The target is replication restart protein PriB from Shewanella baltica: MTTNNLVLSGTITRSRRFKSPAGIAHSVIMLEHKSQRYEADMLRNVYVQIQVILSGPRFESVAEDLKAGVEVQVQGFMTLQQGRNGQNRLVIHAENVELKT

The starting design is a 93-residue minibinder: QINPFLGVFEIPGDGEVYDLGEIVDDLLTLLQSFGPDRITAEELREAFEEQVEEIARRISPEYREELEEEAERKREELEERIEEIIEEARRRQ

In silico complex, binder last:
């Protein structure tokens, strides 16, 4: 039994929508998270930029609202994908999204 | 501020910015997520060209040549990475 479930909130810094031939909609966003956490008795700034994919009919009603500057919370699972120059990067596959503004 | 030699193009008037590398990354994320059986290479190529055409319609004409040059570089990158992803997907079968 293994778990792959992540919840992250942040601000959308870019958003792009695509449609497949079958008419399935995909949104690809970049999510920027900034926070502070206490770790090993030290306060530290936390910064994350990560791509999020929101695909399928469950996200069609919200897709127009997923624009740069909007704050959201996403829940989903992560995969590792190939990026530029062979570098790997994490991607969040959204199962749920909540708009904060 | 905006530098076309870095592959970043600003749209006059509204300050919208396009980075062709980001477009390629977004498209390849979809291909890797759903595989070649659900998202075809031709769909990715068409989506890329539609984005380039949108930029070309909105950008100052003086940057058109640089846009076309950057688009050609990114088109080659897209093709190479599509081939790699498809090969990897087929080897796992």
């Amino acid at each position: 039994m293994t778990t792959n479930n992540l919840v992250l909130s942040g601000t959308i810094t870019r958003s792009r929508r695509f449609k497949s031939p079958a008419g399935i909609a995909h949104s690809v966003i970049m999510l920027e998270h900034k926070s502070q956490r206490y770790e090993a008795d030290m306060l530290r700034n936390v910064y994350v930029q990560i791509q999020v994919i929101l695909s399928g009919p469950r996200f069609e009603s919200v897709a127009e609202d997923l624009k740069a500057g909007v704050e959201v919370q996403v829940q989903g699972f992560m995969t590792l994908q190939q990026g530029r120059n062979g570098q790997n990067r994490l991607v969040i596959h959204a199962e749920n999204v909540e708009l904060k503004t | 501020q905006i530098n076309p030699f870095l592959g970043v193009f600003e749209i006059p008037g509204d300050g919208e910015v396009y980075d062709l590398g980001e477009i390629v990354d977004d498209l390849l994320t979809l291909l890797q997520s759903f595989g070649p059986d659900r998202i075809t290479a031709e769909e990715l190529r068409e989506a890329f060209e539609e984005q380039v055409e949108e930029i070309a319609r909105r950008i100052s004409p003086e940057y058109r040549e640089e846009l076309e040059e950057e688009a050609e570089r990114k088109r080659e990158e897209l093709e190479e990475r599509i081939e790699e992803i498809i090969e990897e997907a087929r080897r796992r079968q």

The site lies mainly on the target's β-strands. Binder helix 1 sets L27, T29, L30 and F34 against a largely hydrophobic patch that includes target F18, H26, V28 and I53. Nearby, binder E22 forms a salt bridge with target R14, binder D26 with target R14 and R16, and binder D25 with target R84. Helix 2 reaches target F18 and P21.

No experiment stands behind these structures or binding outcomes; all are predictions. Each variant derives from the best design so far, called the parent sequence, and only an improvement replaces it.

The predicted effect of T29W with Q32H on binding is negative. In helix 1, T29 hydrogen-bonds to target Q51 and R89, and Q32 to the backbone of target Q82. Tryptophan still touches Q51 and R89 but loses the hydrogen bonds, while histidine only grazes the surface. Either loss could be responsible.

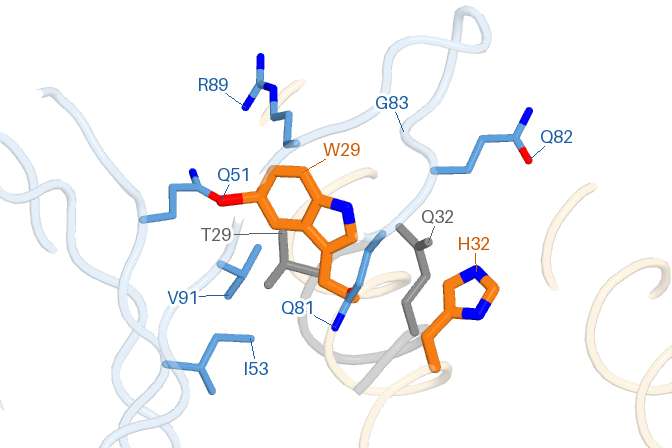
T29W and Q32H near target Q51, Q81, Q82 and R89, with old side chains gray, new ones orange and target residues blue. The close-ups each come from a single predicted structure, whose polar contacts are dashed; the text goes by what most predictions agree on, which may be fewer bonds.

The A71V variant is predicted to bind about as strongly as the parent sequence. Neither side chain at this helix 3 position makes lasting contact with the target, so the added bulk probably has little to act on. Alanine stays.

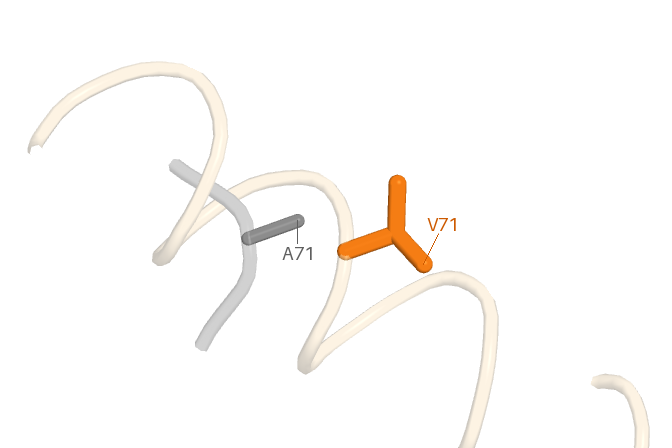
A71V, with no target residue close enough to draw.

Benchmarked against the parent sequence, D26V with E43Y ranks lower for predicted binding. Valine keeps contact with target F18 and V28 but cannot pair with R14 and R16 or hydrogen-bond to target Q51. In helix 2, tyrosine gains hydrogen bonds to the target backbone at F18 and I24, and the binder shifts. The lost charge plausibly outweighs these gains.

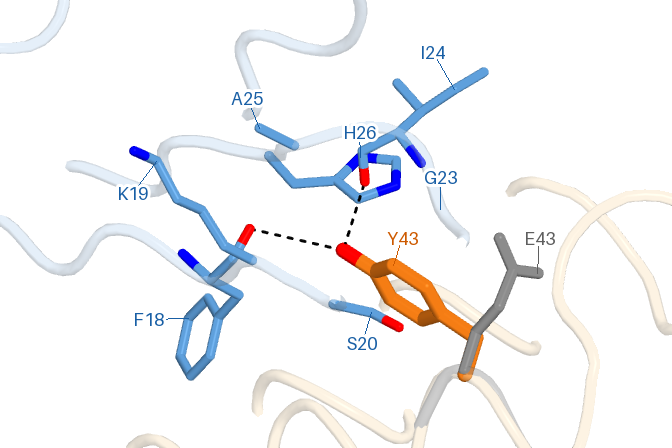
E43Y near target F18, I24 and H26, with the old binder laid onto the new pose.

Together, K74E and E77N have a positive effect on computed binding. Neither new helix 3 residue touches the target steadily, and the old E77 only brushes target R84. Elsewhere, binder E22 gains a salt bridge to target R16. Replacing lysine with glutamate may suit this arginine-rich site, but direct contacts do not explain the gain. Both mutations enter the parent sequence.

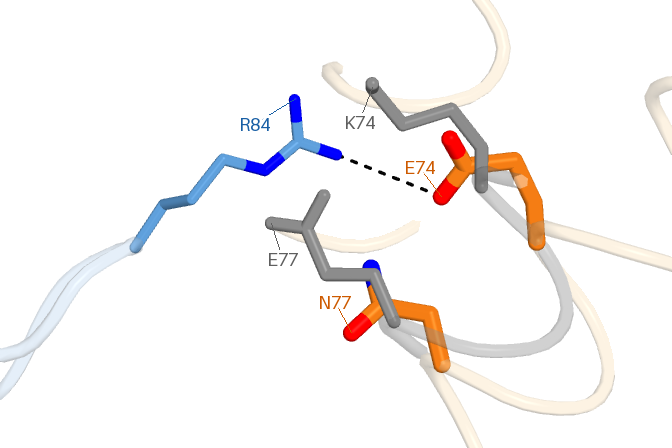
K74E and E77N, shown with target R84.

The variant carrying D26H and L30Q is predicted to bind far more weakly than the parent sequence. Histidine removes the negative charge facing target R14 and R16, while glutamine puts a polar amide where leucine rests against target F18, H26 and I53. No reliable bound arrangement emerges, so the new contacts are unknown.

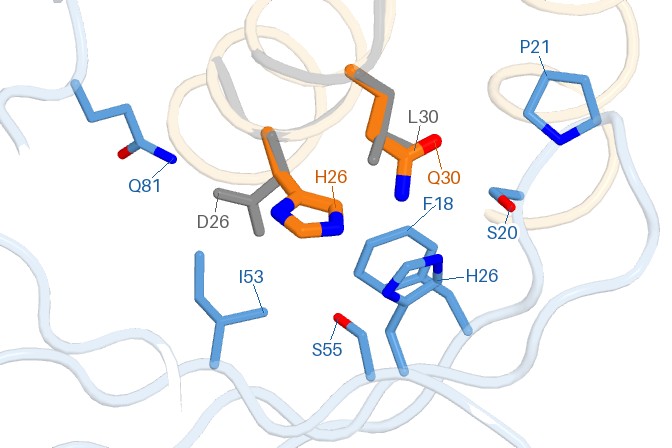
D26H and L30Q near target F18, H26 and I53, with the old binder superimposed on the new pose.

Compared with the parent sequence, I23D with L30Y ranks lower for modelled binding. Aspartate turns a packing contact with target R16 into a salt bridge, but tyrosine leaves the leucine's patch for target S20 and P21. The binder moves, and its D26 loses the link to target R14. The aromatic ring may be too large for the original niche.

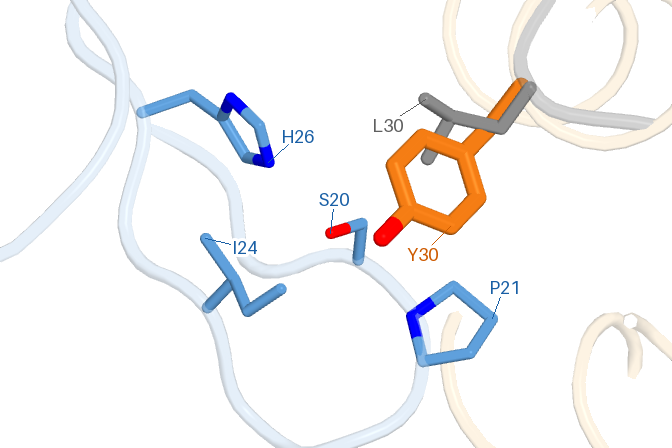
L30Y near target S20, P21 and H26, with the old binder laid onto the new pose.

The predicted effect of L20I with E74K is negative. Neither position holds a steady target contact before or after, although binder F34 loses touch with target I24 and S55. Restoring lysine undoes part of the earlier improvement, consistent with a preference for negative charge near target R84, but L20I in helix 1 could also contribute.

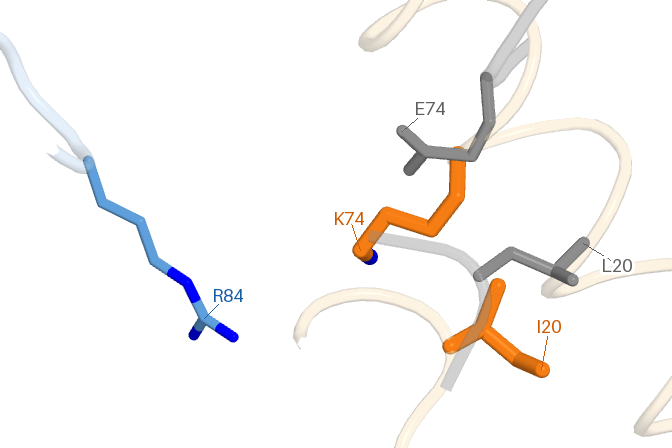
L20I and E74K, shown with target R84.

With D26E and R81K, the binder is expected to bind about as strongly as the parent sequence. The longer glutamate preserves the salt bridges to target R14 and R16, though not the hydrogen bond to target Q51. In helix 3, lysine stays against target R84 and hydrogen-bonds to Q82 instead of the G83 backbone. Charge appears to matter more than exact length at position 26. Neither mutation is retained.

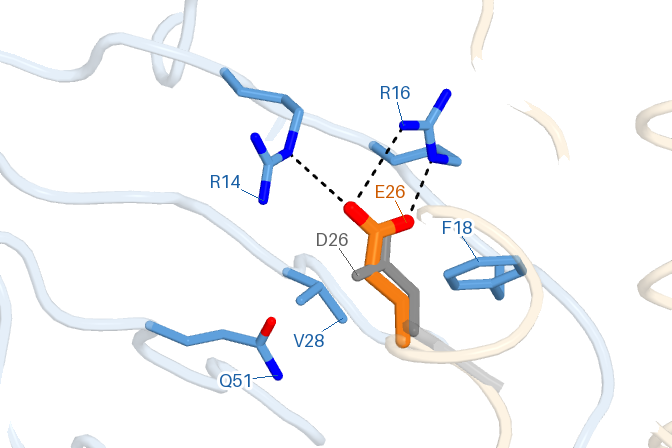
D26E among target R14, R16, F18, V28 and Q51.

Set against the parent sequence, D26M with R81H ranks lower for predicted binding. Methionine lies against target R16, F18 and V28 but forms no salt bridges, while histidine remains beside target R84 and bonds to its backbone. Although position 81 also changes, the contrast with glutamate suggests that packing alone cannot replace the carboxylate at 26.

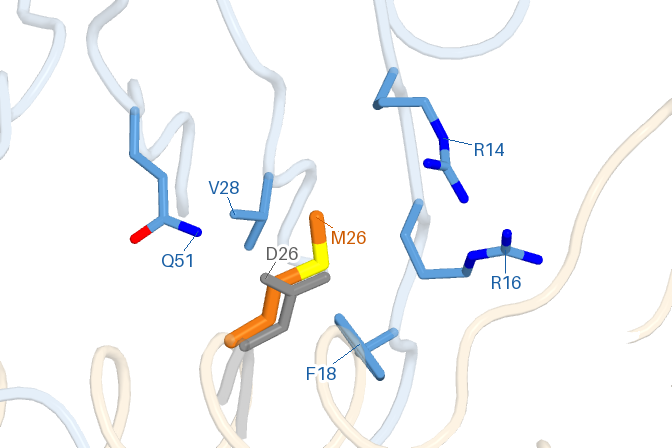
D26M among target R14, R16, F18, V28 and Q51.

The computed effect of D19Y with L30Q is strongly negative. D19, in a binder strand, only skims target R16, whereas L30 sits in the hydrophobic patch. The variant cannot be placed on the target with confidence. Both variants containing L30Q fare this way, which implicates the polar replacement without isolating it.

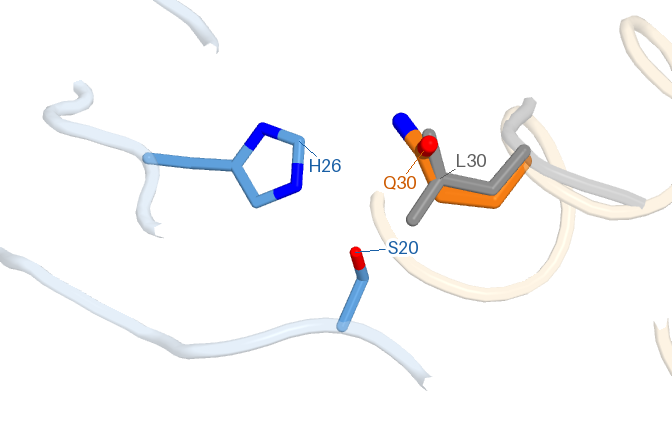
L30Q near target S20 and H26, with the old binder overlaid on the new pose.

The E43S variant is predicted to bind slightly more strongly than the parent sequence. Serine keeps the contact with target P21 but gives up a hydrogen bond to the backbone of target A22. The binder shifts, gaining some contacts and losing others. A small side chain may settle more easily against this target loop, and the mutation is carried forward.

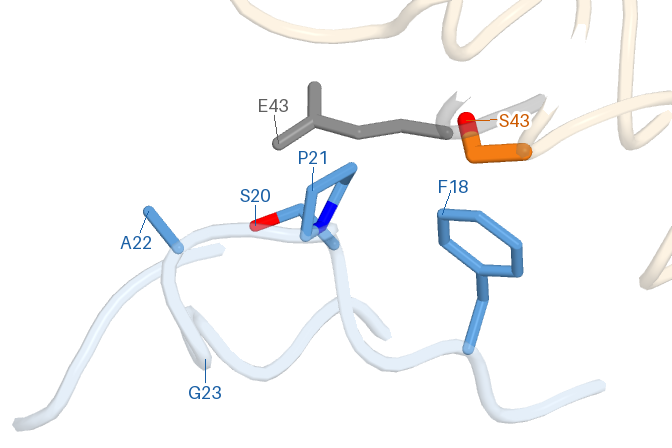
E43S beside target S20, P21 and A22.

Benchmarked against the parent sequence, F34N with R38M ranks about equally for predicted binding. Asparagine trades the ring's packing against target H26, I53 and S55 for hydrogen bonds to H26 and S55. In the following binder loop, methionine meets target I24 and H26, whereas arginine hardly reaches the target. These changes may offset one another, and neither is kept.

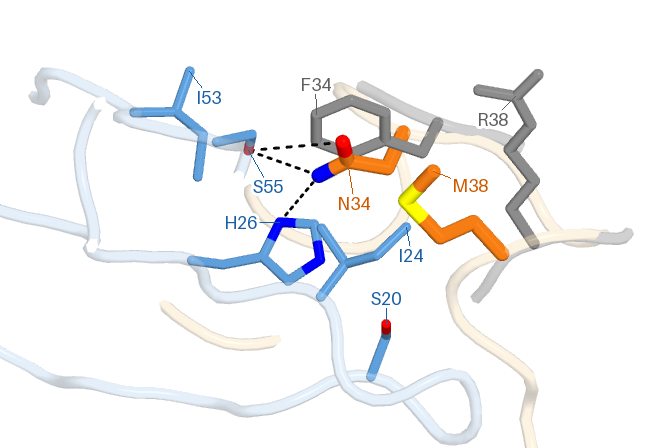
F34N and R38M near target I24, H26, I53 and S55.

The modelled effect of L31M with E46R on binding is positive. These positions, in helices 1 and 2, have no persistent target contact before or after. Elsewhere, binder T29 gains contact with target Q51, and binder I39 with target F18. An indirect adjustment of the helices is possible, but the cause is unclear. Both mutations join the parent sequence.

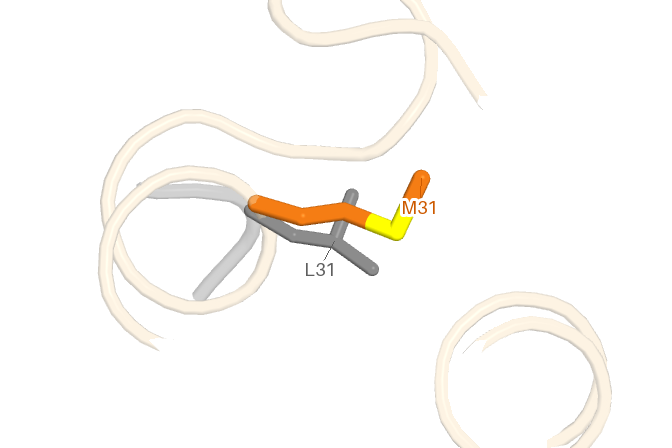
L31M, with no target residue near enough to show.

The variant with G21D and D25W is predicted to bind more weakly than the parent sequence. In helix 1, the salt bridge to target R84 passes from position 25 to the new D21, while tryptophan leans against target G83 and R84. Binder Q51 also loses its hydrogen bond to target R16. The relocated charge may be a poor substitute, or the bulky ring may disturb the fit.

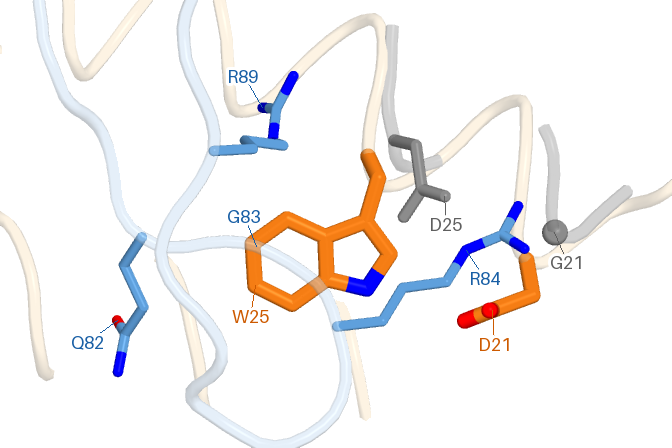
G21D and D25W near target G83, R84 and R89.

The best design carries L31M, E43S, E46R, K74E and E77N: QINPFLGVFEIPGDGEVYDLGEIVDDLLTLMQSFGPDRITAESLRRAFEEQVEEIARRISPEYREELEEEAERERENLEERIEEIIEEARRRQ

It ranks far above the start for predicted binding, with a moderately confident interface in which binder E74 now forms a salt bridge with target R84.

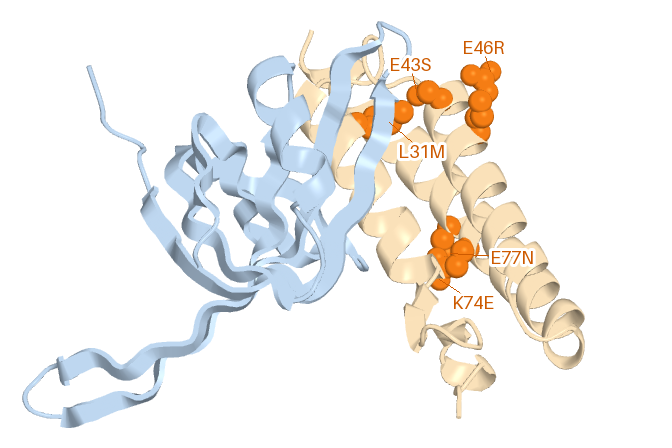
The final complex, with the target pale blue, the binder pale orange and side chains that differ from the start as orange spheres.

Against this target, the predictions favor a helix that combines a hydrophobic center with acidic flanks. The clearest preferences, though drawn from paired mutations, are leucine at binder position 30, against target F18 and H26, and aspartate or glutamate at 26, facing target R14 and R16. Binder E22, D25 and E74 add charge pairing, while binder L27, I39, L44 and A47 surround target F18.

Around this core, the predictions favor keeping binder T29 and Q32, slightly prefer serine at 43, and tolerate asparagine at 34 when methionine occupies 38. They argue against glutamine or tyrosine at 30, an uncharged residue at 26, and tryptophan at 25 or 29.